The target is a putative pterin-4-alpha-carbinolamine dehydratase from Cyanophyceae.

Target sequence: MPLIIAANLGLLPASATANDIPLTQTEIDQKIQTIPQWQQSKQTITRTFEFKNFVEAIAFVDQLVEPAEAAQHHPDLTISYNKVTVSLSSHDAGGLTDQDFALAKTISNIAK

Starting nanobody, numbered sequentially along its chain: EVQLVESGGGLVQPGGSLRLSCAASGFTSEYDIMSWVRQAPGKGLEWVADIFVGNDKTYYVDSVKGRFTISRDNAKKSLYLQMNSLRAEDTAVYYCAREGFSDSEGGYSGHRGQGTLVTVSS

This is the structural model for those sequences.
Amino acid sequence: MPLIIAANLGLLPASATANDIPLTQTEIDQKIQTIPQWQQSKQTITRTFEFKNFVEAIAFVDQLVEPAEAAQHHPDLTISYNKVTVSLSSHDAGGLTDQDFALAKTISNIAK
Amino acid sequence: EVQLVESGGGLVQPGGSLRLSCAASGFTSEYDIMSWVRQAPGKGLEWVADIFVGNDKTYYVDSVKGRFTISRDNAKKSLYLQMNSLRAEDTAVYYCAREGFSDSEGGYSGHRGQGTLVTVSS
């Protein structure tokens, strides 16, 4: 019955979780539409957020702590005055995963 | 454990409306994302809409903006998709999905229901 389940519902094949299975490029192309201001480069997705000032940029970075800890997955961050560049990848999985896109959605929602 | 059960699909004429429902169980957190995705015959999965549990902010694929509305009712643990001005290209199996984060699951968990068929045809 795993074949039927895998085709149409929320159970994953075998014991694998979504964050352990790299996405195909077709799947990446579909998921990038859910985060249109992010760009893919190889197996990394990146977005630069711009704020009014350094105070707001740092406040944004502080808001990323809880979701990154909950995800057990942490972005690479570069802060340049009022700009924060966020990069996500899953090197241990060998490519981008559902976790990368879910966290990107959450980060985007925090920034408004 | 998360359980997702979709309902409300059916046959409808172009220009018509349908409301899809998804009964969702299990705990939710403010970082949970609930979604509708669809699969047209012979096609891959297409993302349709997201709603964030923490602030109810919504996002839509361009092809459905202005016609579809995603919403949720926390008390009823239900997710909805109001589909108006339906077109033939909206014909698909529609799936309810939930994405979340949990330390016990290694961070990410994602679940999708079994789907409900929407057919838009004269």
């Amino acid at each position: 019955m795993p074949l039927i389940i895998a085709a149409n519902l929320g159970l994953l094949p075998a014991s694998a979780t979504a964050n352990d299975i790299p996405l195909t490029q077709t799947e990446i192309d579909q998921k990038i539409q859910t985060i249109p201001q992010w760009q893919q480069s190889k197996q990394t997705i990146t977005r630069t957020f711009e704020f009014k000032n350094f105070v707001e940029a740092i406040a944004f970075v502080d808001q990323l702590v809880e979701p990154a800890e909950a995800a057990q997955h942490h972005p690479d961050l570069t802060i340049s005055y009022n700009k924060v560049t966020v990069s996500l990848s899953s090197h241990d999985a060998g490519g981008l995963t559902d976790q990368d896109f879910a966290l990107a959605k959450t980060i985007s929602n925090i920034a408004k | 454990e998360v359980q997702l059960v979709e309902s409300g699909g059916g046959l409808v004429q172009p220009g018509g409306s349908l409301r899809l429902s998804c009964a969702a169980s299990g705990f939710t957190s403010e970082y949970d994302i609930m979604s509708w995705v669809r699969q047209a015959p012979g096609k891959g999965l297409e993302w349709v809409a997201d709603i964030f549990v923490g602030n109810d902010k919504t996002y839509y694929v361009d092809s459905v903006k202005g016609r579809f509305t995603i919403s949720r009712d926390n008390a009823k643990k239900s997710l909805y998709l109001q589909m108006n001005s339906l077109r033939a290209e909206d014909t698909a199996v529609y799936y309810c999905a939930r994405e979340g984060f949990s330390d016990s699951e290694g961070g990410y968990s994602g679940h999708r229901g079994q789907g409900t068929l929407v057919t838009v045809s004269s």

None of these binders was made or assayed, so all structures and binding effects are predictions.

## Design 1: H111L

Q: What does H111L, in the binder's CDR3 loop, do?

A: Predicted binding is greatly reduced. H111 only grazes target G10, yet with leucine the model cannot place the binder reliably. So faint a contact does not explain the loss.

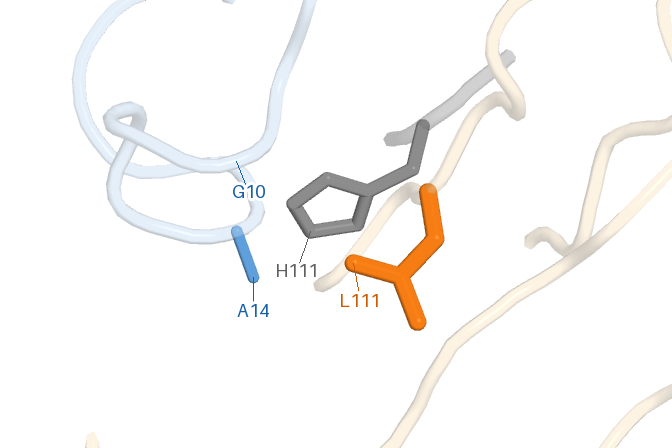
H111L near target G10 and A14, with the old side chain gray, the new one orange and target residues blue. The close-ups each come from a single predicted structure, whose polar contacts are dashed; the description keeps to bonds found in a majority of the models.

## Design 2: F52L

Q: How does F52L in CDR2 fare?

A: It is expected to be a much weaker binder. F52 rests against target K105 and N109, and the variant has no dependable placement. Leucine is still hydrophobic, so the flat ring may be what matters.

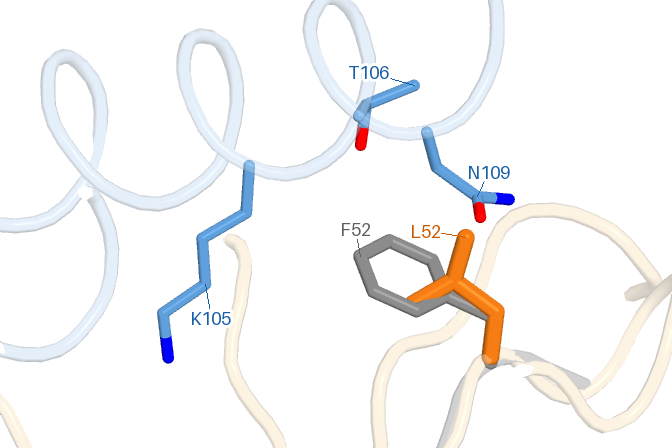
F52L, overlaid on the parent's pose, with target K105, T106 and N109.

## Design 3: I33D/E105L

Q: What follows from I33D/E105L, in CDR1 and CDR3?

A: The pair is predicted to bind far worse, with an uncertain pose. Binder I33 lies against target A102 and K105, while binder E105 has no lasting partner. Burying a charge at 33 may be costly, but the swaps are not separated.

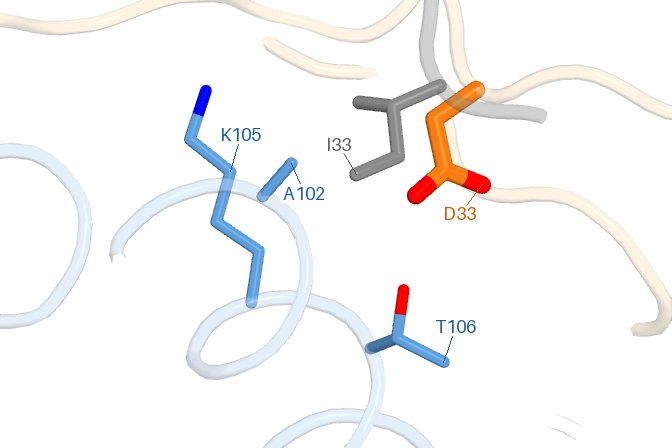
I33D, overlaid on the parent's pose, with target A102, K105 and T106.

## Design 4: G107T

Q: What happens when G107T adds a side chain in CDR3?

A: Binding becomes much less likely, by the model, and no clear complex emerges. G107 skims target A70, A71 and Q72. Threonine may crowd this spot or disfavor a backbone shape that glycine allows.

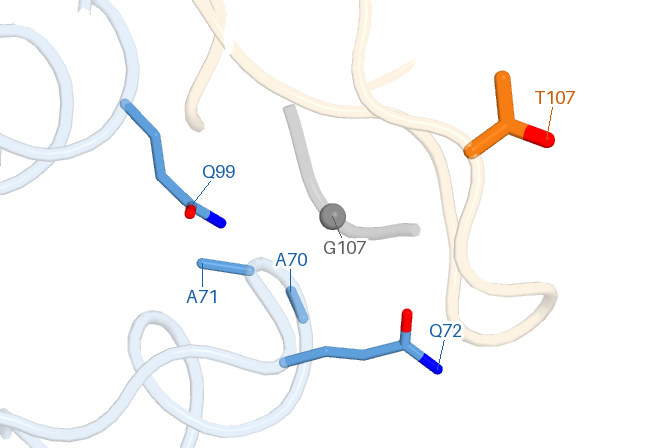
G107T, overlaid on the parent's pose, with target A70, A71, Q72 and Q99.

## Design 5: I33V

Q: What is the effect of I33V, which removes one carbon?

A: Predicted binding drops sharply. Isoleucine reaches target A102 and K105, whereas valine leaves the docking unresolved. This suggests that the parent needs a close fit here as well as a nonpolar side chain.

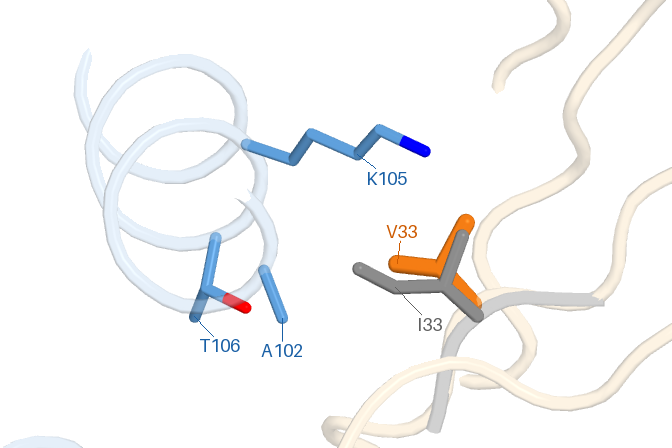
I33V, overlaid on the parent's pose, with target A102, K105 and T106.

## Design 6: N55H/Y59Q

Q: How does the CDR2 pair N55H/Y59Q compare with the parent?

A: It is predicted to bind worse, and its placement is uncertain. Both original residues hydrogen-bond to target N109. The replacements are also polar but may lack the reach or angle, and either could be responsible.

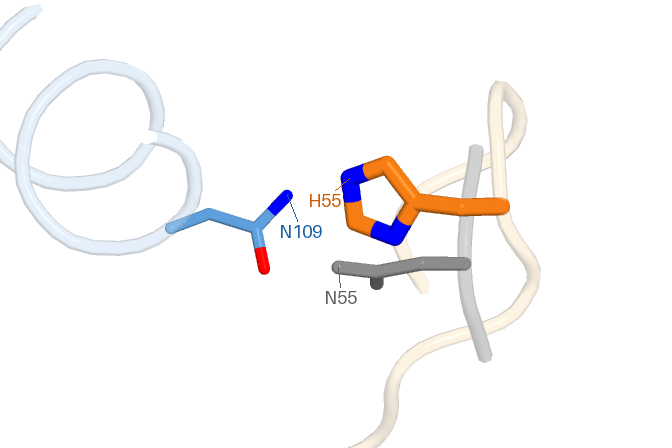
N55H beside target N109.

## Design 7: I33L/D103S

Q: What comes of I33L/D103S?

A: It is expected to be a weaker binder, with no reliable pose. I33 meets target A102 and K105, while D103 in CDR3 brushes target E69, A70 and Q72. Leucine's different branching may fit less well, though serine could contribute.

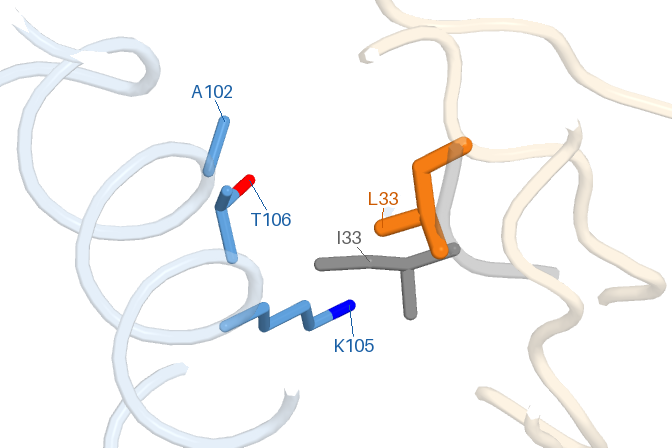
I33L with target A102, K105 and T106.

## Design 8: G106L/Y108L

Q: What do two CDR3 leucines, G106L/Y108L, do?

A: Predicted binding is greatly reduced, and the model settles on no clear arrangement. G106 lightly touches target Q72, while Y108 spreads across target A18, N19, D98, Q99 and A102. Losing that broad ring is a plausible cause, as is losing glycine's flexibility.

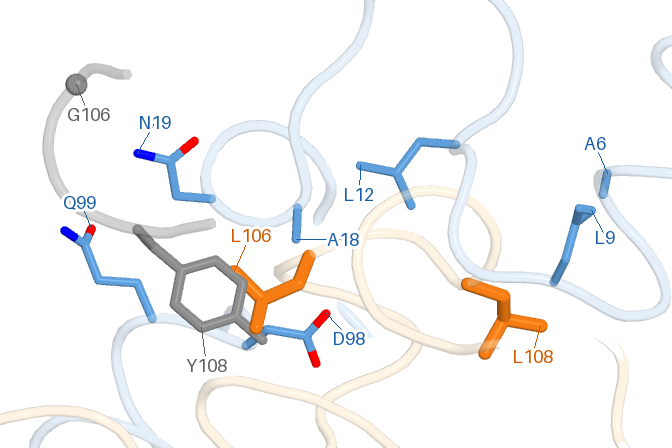
G106L/Y108L, overlaid on the parent's pose, with target residues including A18, N19, D98 and Q99.

## Design 9: D103P

Q: What happens when D103P puts proline in CDR3?

A: The design is predicted to bind better and becomes the parent. Aspartate only skirted target E69, A70 and Q72. Proline sits against A70, and binder S102 gains a backbone-to-backbone hydrogen bond with that same residue. Proline may steady the loop, and removing a negative charge near target E69 may also help.

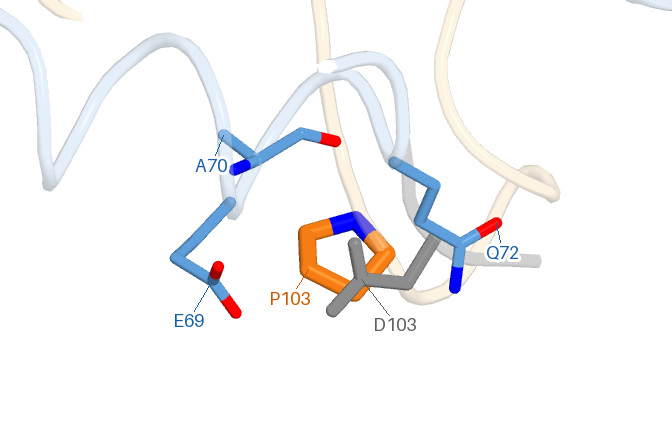
D103P with target E69, A70 and Q72.

## Design 10: Y108F

Q: How does Y108F, which removes a hydroxyl, fare?

A: It is less likely to bind, by the model. Phenylalanine keeps the contacts with target D98, Q99 and A102 but loses N19. The hydroxyl seems to suit this largely polar patch.

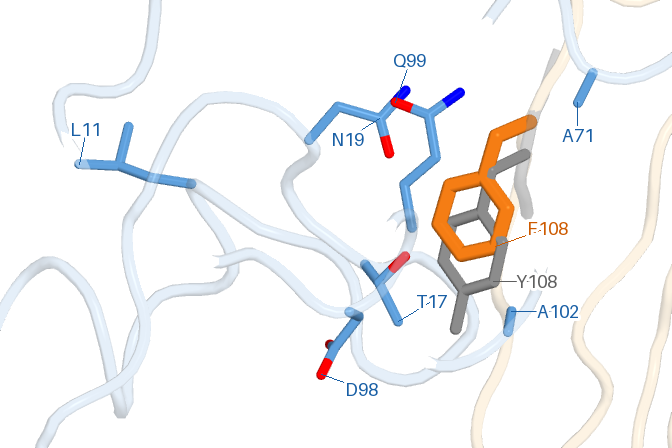
Y108F with target residues including N19, D98, Q99 and A102.

## Design 11: I33K/F52T

Q: What is the result of I33K/F52T?

A: It is expected to be a far weaker binder and cannot be placed with confidence. Together, I33 and F52 cover target A102, K105, T106 and N109 along one helix. The new lysine may repel target K105, and threonine offers less surface, but their shares are unknown.

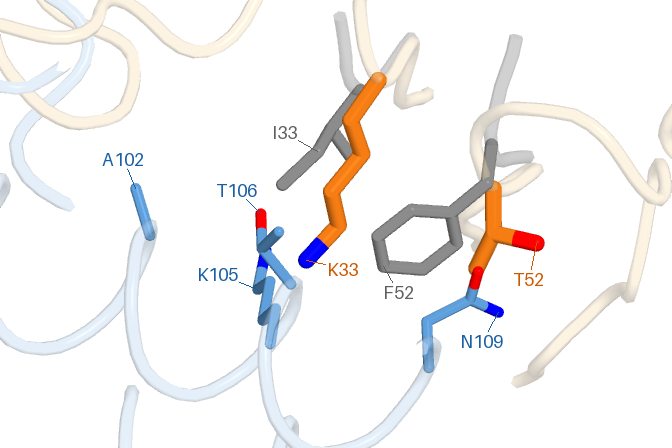
I33K/F52T, overlaid on the parent's pose, with target A102, K105, T106 and N109.

## Design 12: F101Y

Q: How does F101Y, which adds a hydroxyl in CDR3, fare?

A: It is predicted to bind much worse. F101 bridges two target helices, at A70/A71 and A102/L103, and tyrosine keeps only the first pair. Binder S102 and P103 also lose their hold on target A70. This nonpolar site probably accommodates a hydroxyl poorly.

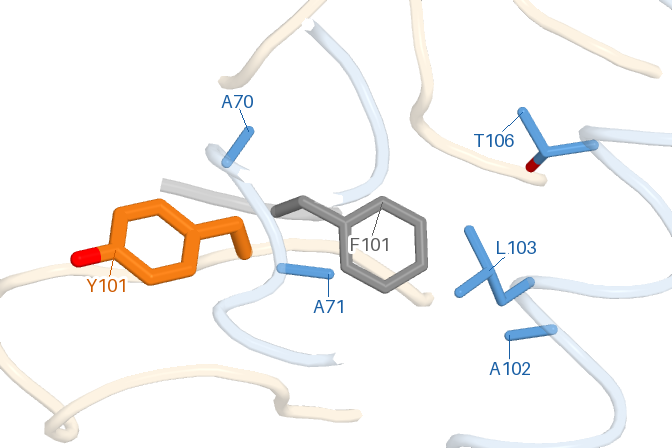
F101Y with target A70, A71, A102, L103 and T106.

## Design 13: K57N

Q: What does K57N in CDR2 change?

A: Predicted binding is improved, and the swap is carried forward. Lysine scarcely met target N109, whereas asparagine hydrogen-bonds to it. The shorter amide, both a donor and an acceptor, appears well placed to pair with the target's amide.

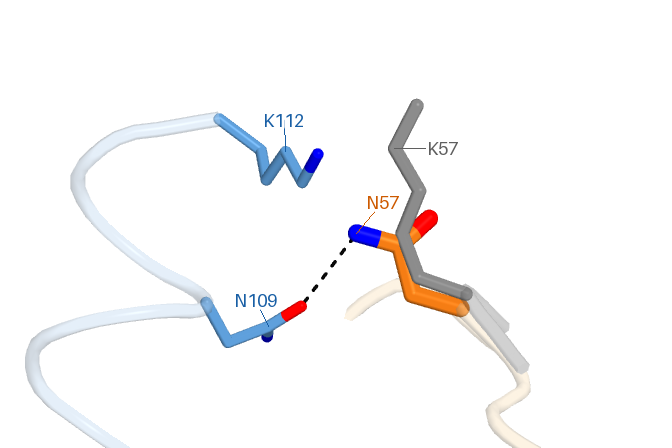
K57N with target N109 and K112.

## Design 14: F52E

Q: What happens when F52E introduces an acid?

A: The design is far less likely to bind, by the model. F52 lies over target K105, T106 and N109, and glutamate yields no trustworthy pose. Any attraction to that lysine apparently cannot replace the ring's packing.

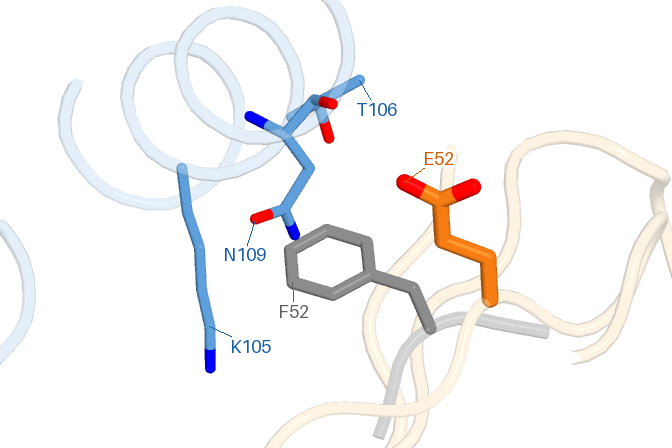
F52E with target K105, T106 and N109.

## Design 15: I33L/Y108L

Q: How does I33L/Y108L compare with the parent?

A: It is predicted to bind far worse, and the binder shifts. L33 loses target A102 and only grazes K105, while L108 keeps target D98 and A102 but trades Q99 for A6. Binder N57 and P103 gain contacts with target K112 and Q72, respectively, but binder E99 loses its salt bridge to target K105. The losses seem to outweigh the gains, and either swap could drive them.

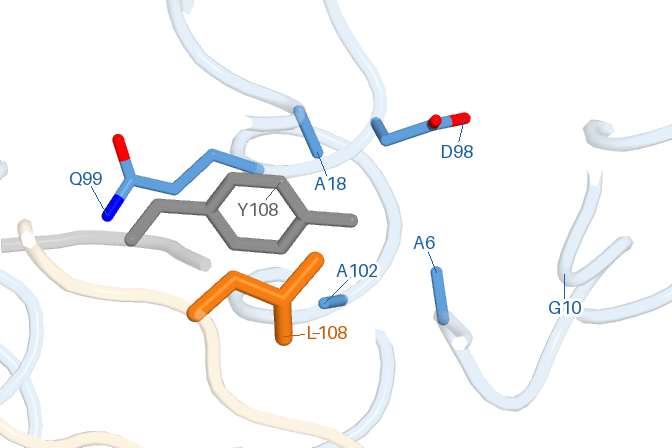
Y108L with target residues including A6, D98, Q99 and A102.

## Design 16: F52H/G110Y

Q: What comes of F52H/G110Y, in CDR2 and CDR3?

A: It is expected to be a stronger binder and becomes the parent. H52 keeps a flat ring against target K105 and N109 but gives up T106. Binder G110 brushed target L12, and Y110 has no consistent partner. Elsewhere, binder F101 picks up target T106, the backbone of binder G107 hydrogen-bonds to target Q99, and binder I33 loses target A102. The benefit may be indirect, and neither swap can be credited alone.

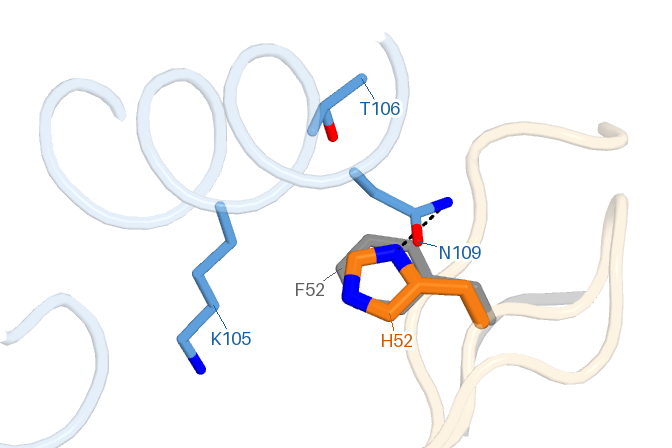
F52H with target K105, T106 and N109.

## Design 17: Y108L

Q: What does Y108L do by itself?

A: Predicted binding falls steeply. Tyrosine touches target D98, Q99 and A102, but leucine keeps only D98. Binder G107 also loses its backbone hydrogen bonds to target Q72 and Q99, suggesting that the ring helps position the neighboring loop.

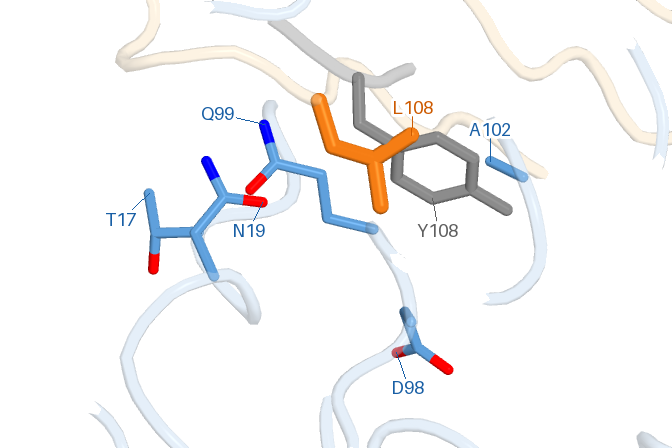
Y108L with target T17, N19, D98, Q99 and A102.

## Design 18: Y31V

Q: How does Y31V in CDR1 fare?

A: It is predicted to bind worse. Y31 hydrogen-bonds to target E66 and leans on E66 and P67. Valine maintains no target contact, presumably because it is short and lacks a polar group.

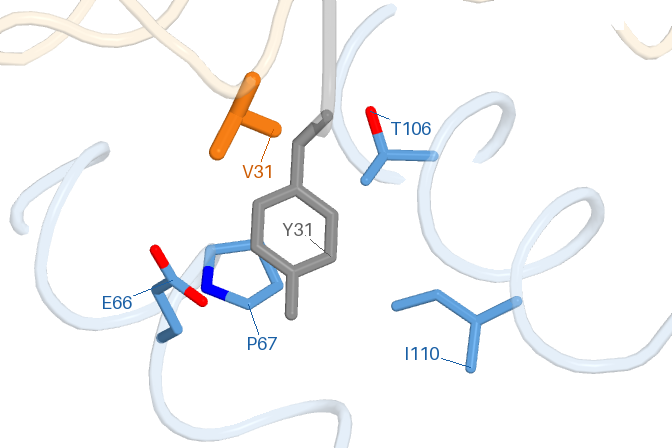
Y31V with target E66, P67, T106 and I110.

## Design 19: Y31A/E99Y

Q: What follows from Y31A/E99Y, in CDR1 and CDR3?

A: Binding is much less likely, by the model, and the pose is unresolved. The swaps remove both the ring facing target E66 and P67 and the acid that pairs with target K105. Both losses probably matter, although E99Y is not tried alone.

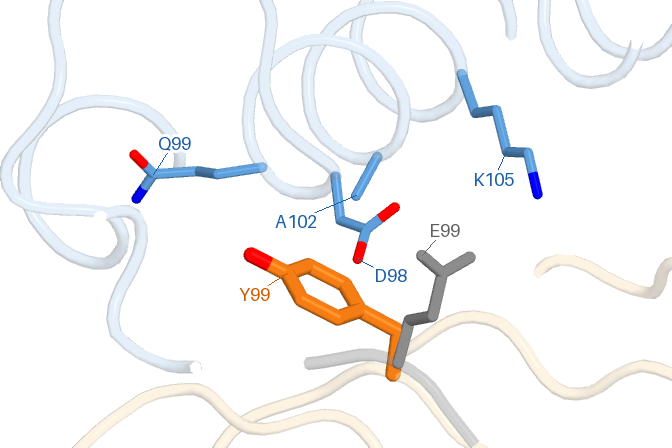
E99Y, overlaid on the parent's pose, with target D98, Q99, A102 and K105.

## What the predictions favor

The best design overall carries F52H/K57N/D103P/G110Y. It has a confidently modelled interface and is predicted to bind far better than the start.

Its sequence: EVQLVESGGGLVQPGGSLRLSCAASGFTSEYDIMSWVRQAPGKGLEWVADIHVGNDNTYYVDSVKGRFTISRDNAKKSLYLQMNSLRAEDTAVYYCAREGFSPSEGGYSYHRGQGTLVTVSS

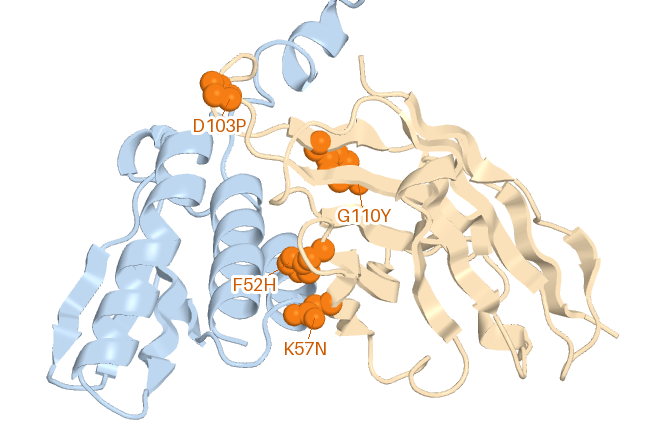
The final complex, with the target pale blue, the binder pale orange and side chains that differ from the start as orange spheres.

The predictions favor rings on the binder that lie against the target's helices. Phenylalanine suits binder position 101, in the nonpolar site around target A70, A71, A102 and L103. Tyrosine suits binder positions 108, over target D98, Q99 and A102, and 31, beside target E66 and P67.

Around target K105, the model favors a binder with isoleucine at 33 and a flat ring at 52, while binder D50 and E99 supply salt bridges. Target N109 takes hydrogen bonds from binder N55, N57 and Y59. In CDR3, proline is favored at 103, glycine at 107 and, for unclear reasons, histidine at 111.

The predictions argue against replacing the binder's interface rings with aliphatic side chains, shortening I33, putting an acid at 52, adding a hydroxyl at 101 or removing the one at 108.